# A nanobody against nitrogen regulatory protein P-II

The starting design is a nanobody (VHH) modelled against nitrogen regulatory protein P-II from Nitrospirota. Its residues are numbered sequentially along the chain.

Target: MKMLTIICRDKFESAVVQMLNDVGVKGYTVMSGLGGKGQTGTVSKYSWTETNVSFMVALEDQQVGAAVKGMKQLYMNLLDANQGEEVALKVFLQPCEVIL

Starting design: QVQLQESGGGTVQPGGSLKLSCSAAPERTRYIGAMGWFRQAPGQEREFVAGIRWTRGITYYADSVKGRFTISRDNAMNAVYLQMNSVKAEDTAVYYCAAAIIADGLDRPERYQYWGQGTQVTVSS

This is the structural model for those sequences.
Amino acid sequence: MKMLTIICRDKFESAVVQMLNDVGVKGYTVMSGLGGKGQTGTVSKYSWTETNVSFMVALEDQQVGAAVKGMKQLYMNLLDANQGEEVALKVFLQPCEVIL
Amino acid sequence: QVQLQESGGGTVQPGGSLKLSCSAAPERTRYIGAMGWFRQAPGQEREFVAGIRWTRGITYYADSVKGRFTISRDNAMNAVYLQMNSVKAEDTAVYYCAAAIIADGLDRPERYQYWGQGTQVTVSS
Repeated sequence: MKMLTIICRDKFESAVVQMLNDVGVKGYTVMSGLGGKGQTGTVSKYSWTETNVSFMVALEDQQVGAAVKGMKQLYMNLLDANQGEEVALKVFLQPCEVIL
Repeated sequence: QVQLQESGGGTVQPGGSLKLSCSAAPERTRYIGAMGWFRQAPGQEREFVAGIRWTRGITYYADSVKGRFTISRDNAMNAVYLQMNSVKAEDTAVYYCAAAIIADGLDRPERYQYWGQGTQVTVSS
């Protein structure tokens, strides 16, 4: 079993949720409104205040391949869509054991 | 099969109402983060009308339509509506539905990856 941890800006949240649904994960926990390192930049008047969101997804071993492929493809799609802006998206995969 | 399909355009009298619809084919429009409406009158640049963030449903409006137009989303999936009330002659334009993967900069046409072909709205006496 693996833990998939996804940390991104809130503007990417919808895309991550849709990708997780496409993979068919059984569930995930999302933490929103997270603090992040402040960075001076131009904000569109039609943008949210930038915050981080975090996903914790427990994956069965047979789902790991699809989840990793999906996240890599999503990252590439976001790079293409982001018009020269950095994509703040980090993805970690860790061994884990379900105790309860 | 088209990526985004608008419907509901037509002729309406000043002060009247019209509802535009737009649907996105899921297999052709991946990972939508926001949808919006733009309009273009002859000889004018395309302008932002309204937008909606997908996950949280937050709506945005151009000043020229605030209080008269309402953008909404169908819970079923990838569809948005523009309810146009108290229409004016200045609202005459081709209306375009658009969808963006990244829910940011909704007033900027270059942020949108998917576009409809447009539907004509004509406000005439």

The binder sits across two helical stretches of the target, Lys11 to Asp22 and Gln73 to Asn82. CDR1 and CDR3 reach both, CDR2 meets Glu13 and Ser14, and several binder residues also lean on the target's Tyr46 and Trp48. All structures and binding effects here come from computation, not from experiment.

Each candidate is built on the template, the best design so far, and compared with it. Substitutions always belong to the binder.

## The rim and the loop anchors

The first candidate combines I58T and Q113N. Ile58 in CDR2 rests on the target's Trp48, while Gln113 in CDR3 only grazes its Ala81. Taken together, the substitutions appear binding-neutral in the prediction, and the template stays. Neither new residue keeps a steady contact, though the binder's Tyr31 and Arg53 now reach the target's Asp22 and Asp10. The lost contacts may be minor, or offset by these gains.

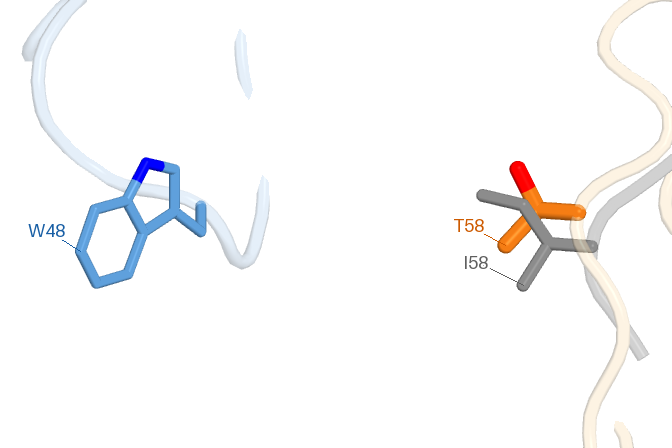
I58T near the target's Trp48, with the old side chain gray, the new one orange and the target blue. Throughout, dashed lines are the polar contacts of just the one model drawn; the discussion ignores those that don't recur across predictions.

I32V shortens a CDR1 residue whose backbone hydrogen-bonds to the target's Ser14 and Gln18. The modelled interface is plausibly as stable as before, and the template keeps Ile32. Valine makes the same bonds, which do not involve the side chain.

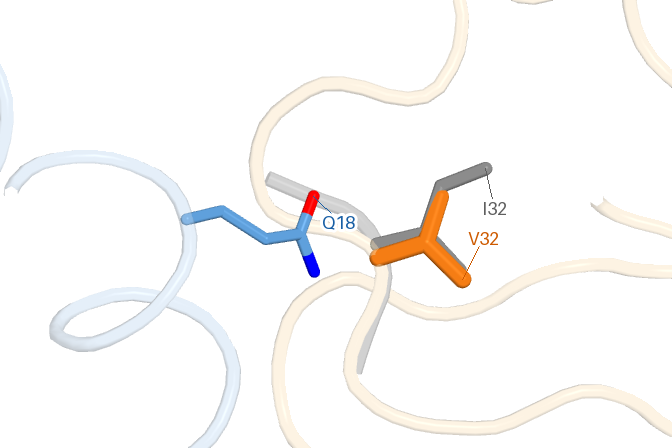
I32V beside the target's Gln18.

D104H replaces a CDR3 aspartate that forms a salt bridge with the target's Lys11 and a hydrogen bond with Ser47, while lying near the like-charged Glu50. Predicted binding goes down, and Asp104 stays. The model cannot place this candidate with confidence. A mostly neutral histidine gives up the salt bridge, which probably matters more than any repulsion from Glu50.

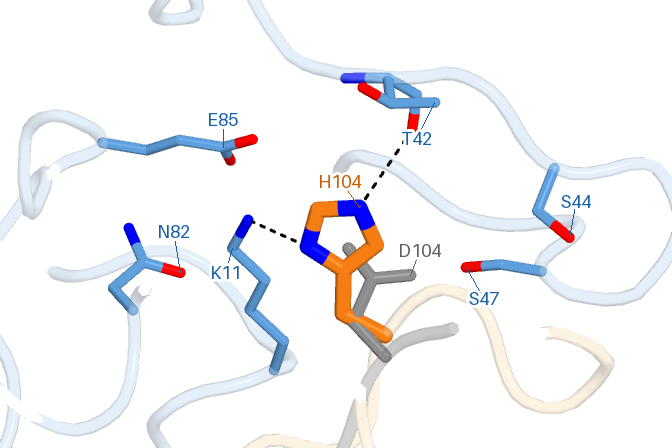
D104H with the target's Lys11, Ser44, Ser47 and neighbors.

T29Q and R30I come together in CDR1, where Thr29 has no steady partner and Arg30 brushes the target's Asp22. The pair is predicted to favor binding, and this candidate becomes the template. Gln29 and the binder's Tyr31 now lie against Asp22, while Ile30 lightly touches Gln18. A closer fit along this helix may explain the gain, but neither substitution can take sole credit.

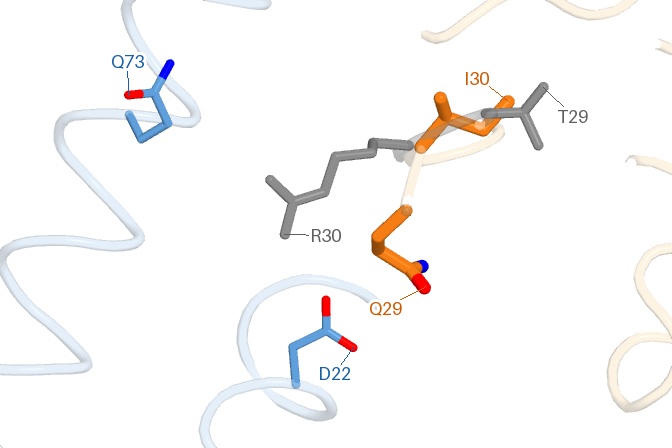
T29Q and R30I near the target's Asp22 and Gln73.

The next candidate pairs the reversion Q29T with L106P in CDR3. Gln29 lies against the target's Asp22, and Leu106 against its Trp48. The computed interface is plausibly less stable, so both are dropped. Thr29 makes a backbone hydrogen bond to Asn77 and Pro106 meets Tyr46 and Trp48, but the binder's Tyr31 leaves Leu74. Either a shifted CDR1 or a proline-stiffened CDR3 could be responsible.

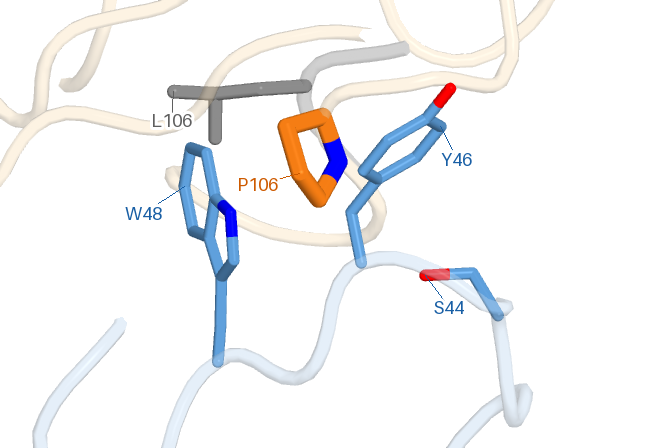
L106P with the target's Ser44, Tyr46 and Trp48.

## CDR3 along Lys11 and the aromatic patch

A103L enlarges a residue whose backbone hydrogen-bonds to the backbone of the target's Lys11, and also to Trp48. Predicted binding falls sharply, and alanine is kept. No reliable pose emerges. Where main chains approach this closely, a bulky side chain may be hard to accommodate.

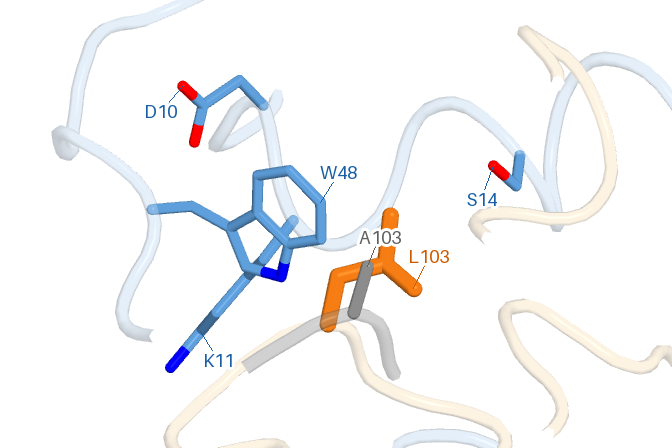
A103L among the target's Asp10, Lys11, Ser14 and Trp48.

L106Y puts an aromatic ring where leucine touches the target's Trp48. Taken on its own, it appears binding-neutral in the model and is not adopted. Tyr106 finds no lasting partner, and the binder's Phe48, Tyr60 and Asp107 all let go of the target's Tyr46. That so much can be shed suggests this aromatic patch contributes little.

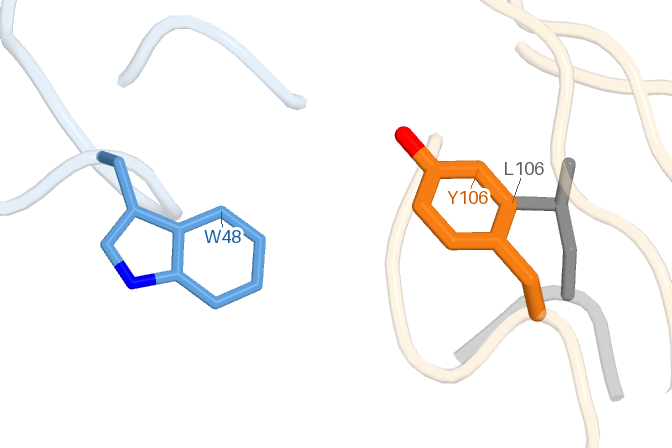
L106Y near the target's Trp48.

D107E lengthens an acidic side chain that rests on the target's Tyr46. The predicted interface is about as stable as before, leaving the template unchanged. Glu107 holds no steady contact, and the binder's Tyr60 loses Trp48, again suggesting that the patch is dispensable.

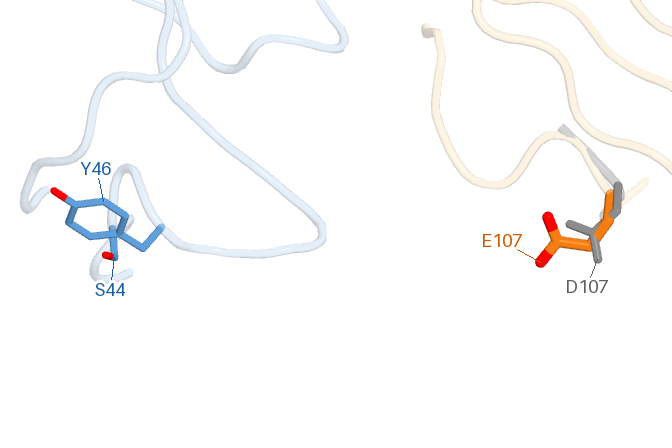
D107E beside the target's Ser44 and Tyr46.

## The two helices

Y31D is now combined with D107E. Tyr31 covers the target's Ala15, Gln18, Met19, Asp22 and Leu74 and hydrogen-bonds to Asp22, while Asp107 touches Tyr46. Predicted binding drops steeply, and the candidate is discarded. It has no trustworthy pose. Since D107E alone changes little, Y31D is the likely cause: it removes a broad ring from a partly hydrophobic surface and brings negative charge toward Asp22.

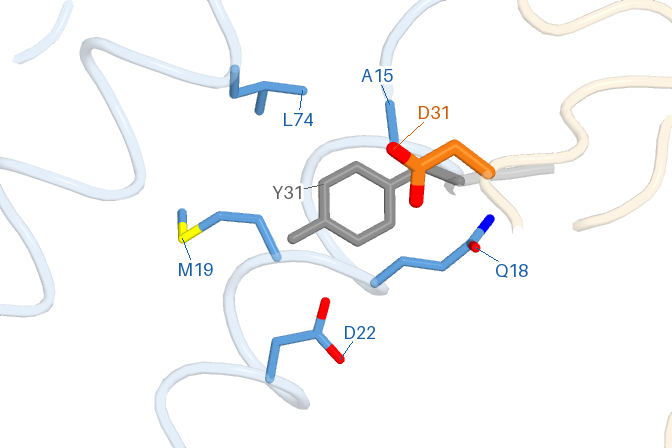
Y31D with the target's Ala15, Gln18, Met19, Asp22 and Leu74.

Y31F removes only the hydroxyl from that same tyrosine, the partner of the target's Asp22. Taken alone, it is predicted to disfavor binding, so Tyr31 stays. Phenylalanine still covers Ala15, Gln18, Met19 and Leu74 but loses Asp22. The ring seems to supply the packing, and the hydroxyl a useful polar link.

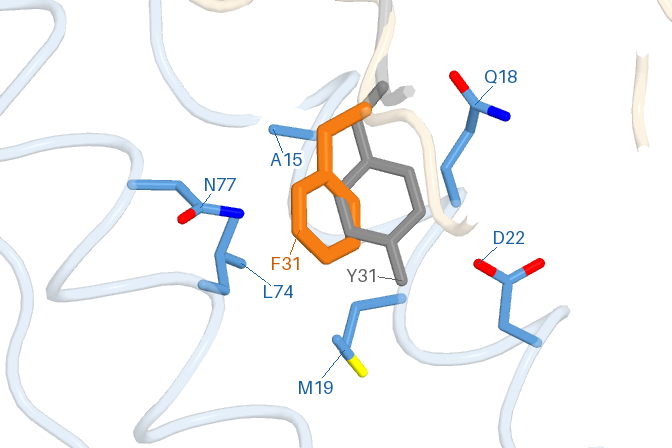
Y31F with the target's Ala15, Gln18, Met19, Asp22, Leu74 and Asn77.

I32K and I101R introduce positive charges. Ile32 bonds through its backbone to the target's Ser14 and Gln18, and Ile101 in CDR3 sits on Leu78. The modelled interface is plausibly far less stable, and neither is kept. The binder's placement becomes uncertain. Arginine may suit hydrophobic Leu78 poorly, but the lysine could be equally at fault.

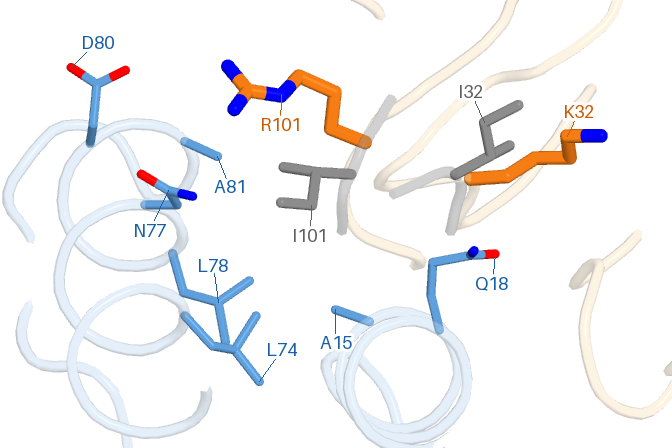
I32K and I101R near the target's Ala15, Gln18, Leu78 and Ala81.

I101L changes only the branching of the side chain on the target's Leu78. Predicted binding goes up, giving a new template. Leu101 spreads over Asn77, Leu78 and Ala81, and the binder's Ile102 also reaches Leu78, while further contacts with Tyr46 and Trp48 disappear. Branching farther from the backbone probably fits this helix face better.

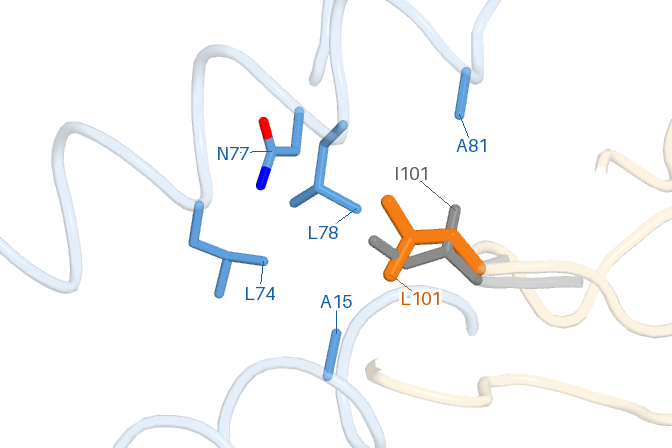
I101L with the target's Leu74, Asn77, Leu78 and Ala81.

L101M puts an unbranched side chain where leucine meets the target's Asn77, Leu78 and Ala81. By itself it appears to disfavor binding in the model, and Leu101 stays. Methionine touches the same residues, so the contacts do not explain the loss. Its greater flexibility may carry a cost.

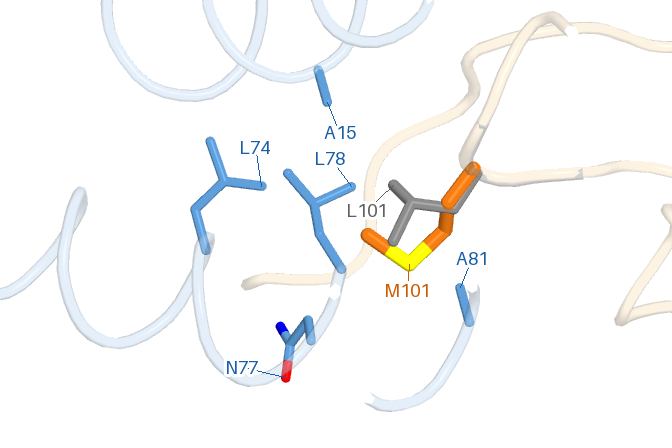
L101M with the target's Leu74, Asn77, Leu78 and Ala81.

## CDR2 and CDR3 around Lys11 to Val17

A103M replaces the alanine that now both touches the target's Lys11 and bonds to its backbone. The computed interface is plausibly less stable, and the template stands. Methionine preserves both interactions. As with leucine, extra bulk seems unwelcome here, although the contacts reveal no specific problem.

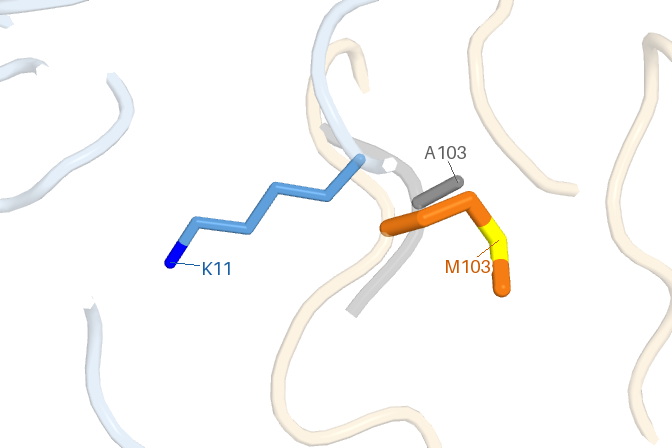
A103M beside the target's Lys11.

G33S in CDR1 comes with T55L in CDR2. Gly33 skims the target's Ser14, while Thr55 touches it and hydrogen-bonds to it. Predicted binding rises, and both enter the template. Ser33 grazes Ser14 and Ala15, Leu55 lies across Glu13 and Ser14, and the binder's Gln113 settles on Ala81. Added packing may outweigh the loss of bonds to Ser14 and of the salt bridge from binder Arg53 to target Asp10, though the two substitutions cannot be separated.

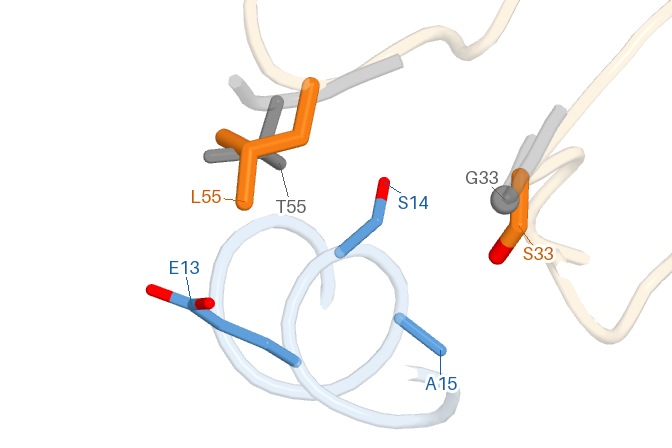
G33S and T55L near the target's Glu13, Ser14 and Ala15.

L106D changes a CDR3 leucine that by now has no steady target contact. Taken on its own, it is predicted to favor binding and is carried forward. Asp106 has no steady contact either, but the binder's Leu55 now reaches the target's Val17. The effect seems indirect, perhaps through the shape of the loop, and the contacts leave it largely unexplained.

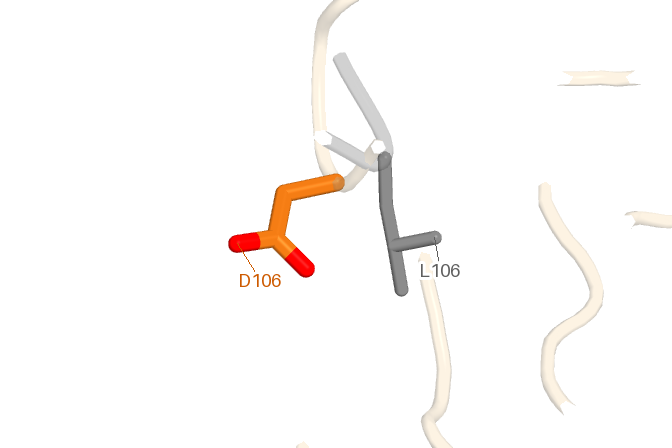
L106D, with no target residue close enough to be drawn.

L55I moves the branch point of the side chain covering the target's Glu13, Ser14 and Val17. The predicted interface is much less stable, and Leu55 is retained. Isoleucine meets the same residues, so the contacts cannot account for so large a loss. Branching next to the backbone may strain the loop or spoil the fit.

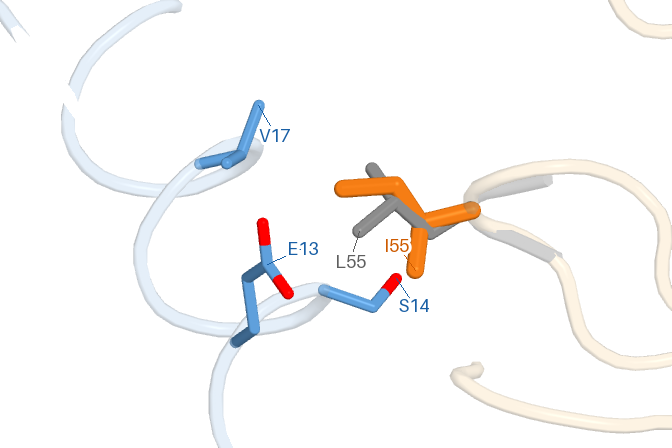
L55I with the target's Glu13, Ser14 and Val17.

A103L is tried on the current template, where alanine still bonds to the backbone of the target's Lys11. Predicted binding goes down, and Ala103 stays. This time leucine keeps that bond and touches Lys11, but the binder's Arg111 moves away from Lys11 and loses its hydrogen bond to Asn82. The larger side chain may be displacing part of CDR3.

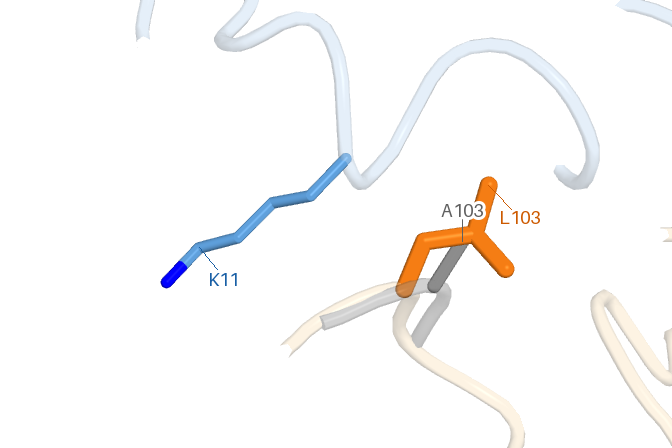
A103L beside the target's Lys11.

L55Y is paired with Q113M. Leu55 covers the target's Glu13, Ser14 and Val17, and Gln113 rests on Ala81. Together they are predicted to disfavor binding strongly, and neither is adopted. Both new residues keep the old partners, and the binder's Arg56 even gains a hydrogen bond to the target's Ser32. The contacts offer no explanation; position 55 may be sensitive to shape, but Q113M could share the blame.

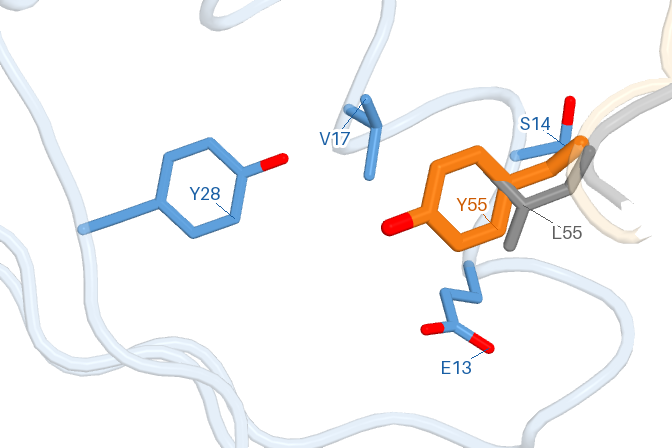
L55Y with the target's Glu13, Ser14, Val17 and Tyr28.

## What this target wants

The best design carries T29Q, R30I, G33S, T55L, I101L and L106D. It is predicted to bind far better than the starting design, with a confidently modelled interface.

Final design: QVQLQESGGGTVQPGGSLKLSCSAAPERQIYISAMGWFRQAPGQEREFVAGIRWLRGITYYADSVKGRFTISRDNAMNAVYLQMNSVKAEDTAVYYCAAALIADGDDRPERYQYWGQGTQVTVSS

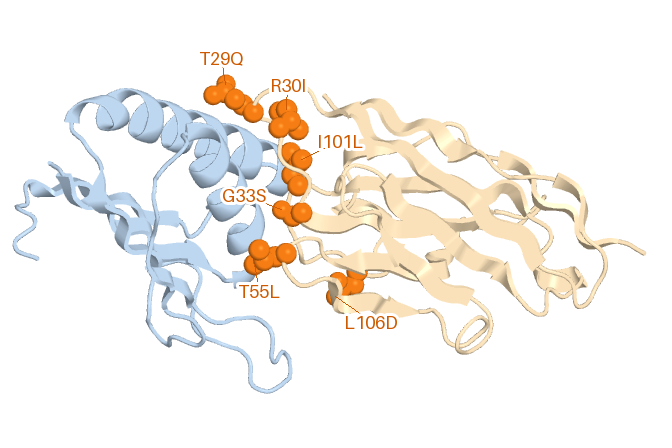
The final complex, target pale blue and binder pale orange, with side chains that differ from the start as orange spheres.

The predictions favor a binder that concentrates on the two helices. In CDR1 they favor tyrosine at 31, with its ring on the target's Ala15, Gln18 and Met19 and its hydroxyl toward Asp22. Positions 29 and 32 bond through their backbones to Asn77 and Gln18. In CDR2, leucine at 55 covers Glu13, Ser14 and Val17, beside the salt bridge from Arg56 to Glu13.

In CDR3 the predictions favor leucine at 101 against the target's Ala81, a small residue at 103 for the backbone bond to Lys11, and aspartate at 104 to pair with that lysine. The binder's Ile102, never varied, bridges both helices. Aspartate is preferred at 106 without a steady contact, and packing on the target's Tyr46 and Trp48 appears expendable.

The predictions argue against bulk at 103, losing the charge at 104, removing the ring or hydroxyl at 31, and adding positive charges at 32 and 101 together. At 55 and 101, hydrophobicity alone seems insufficient: even isoleucine and leucine, which have the same atoms, are not interchangeable.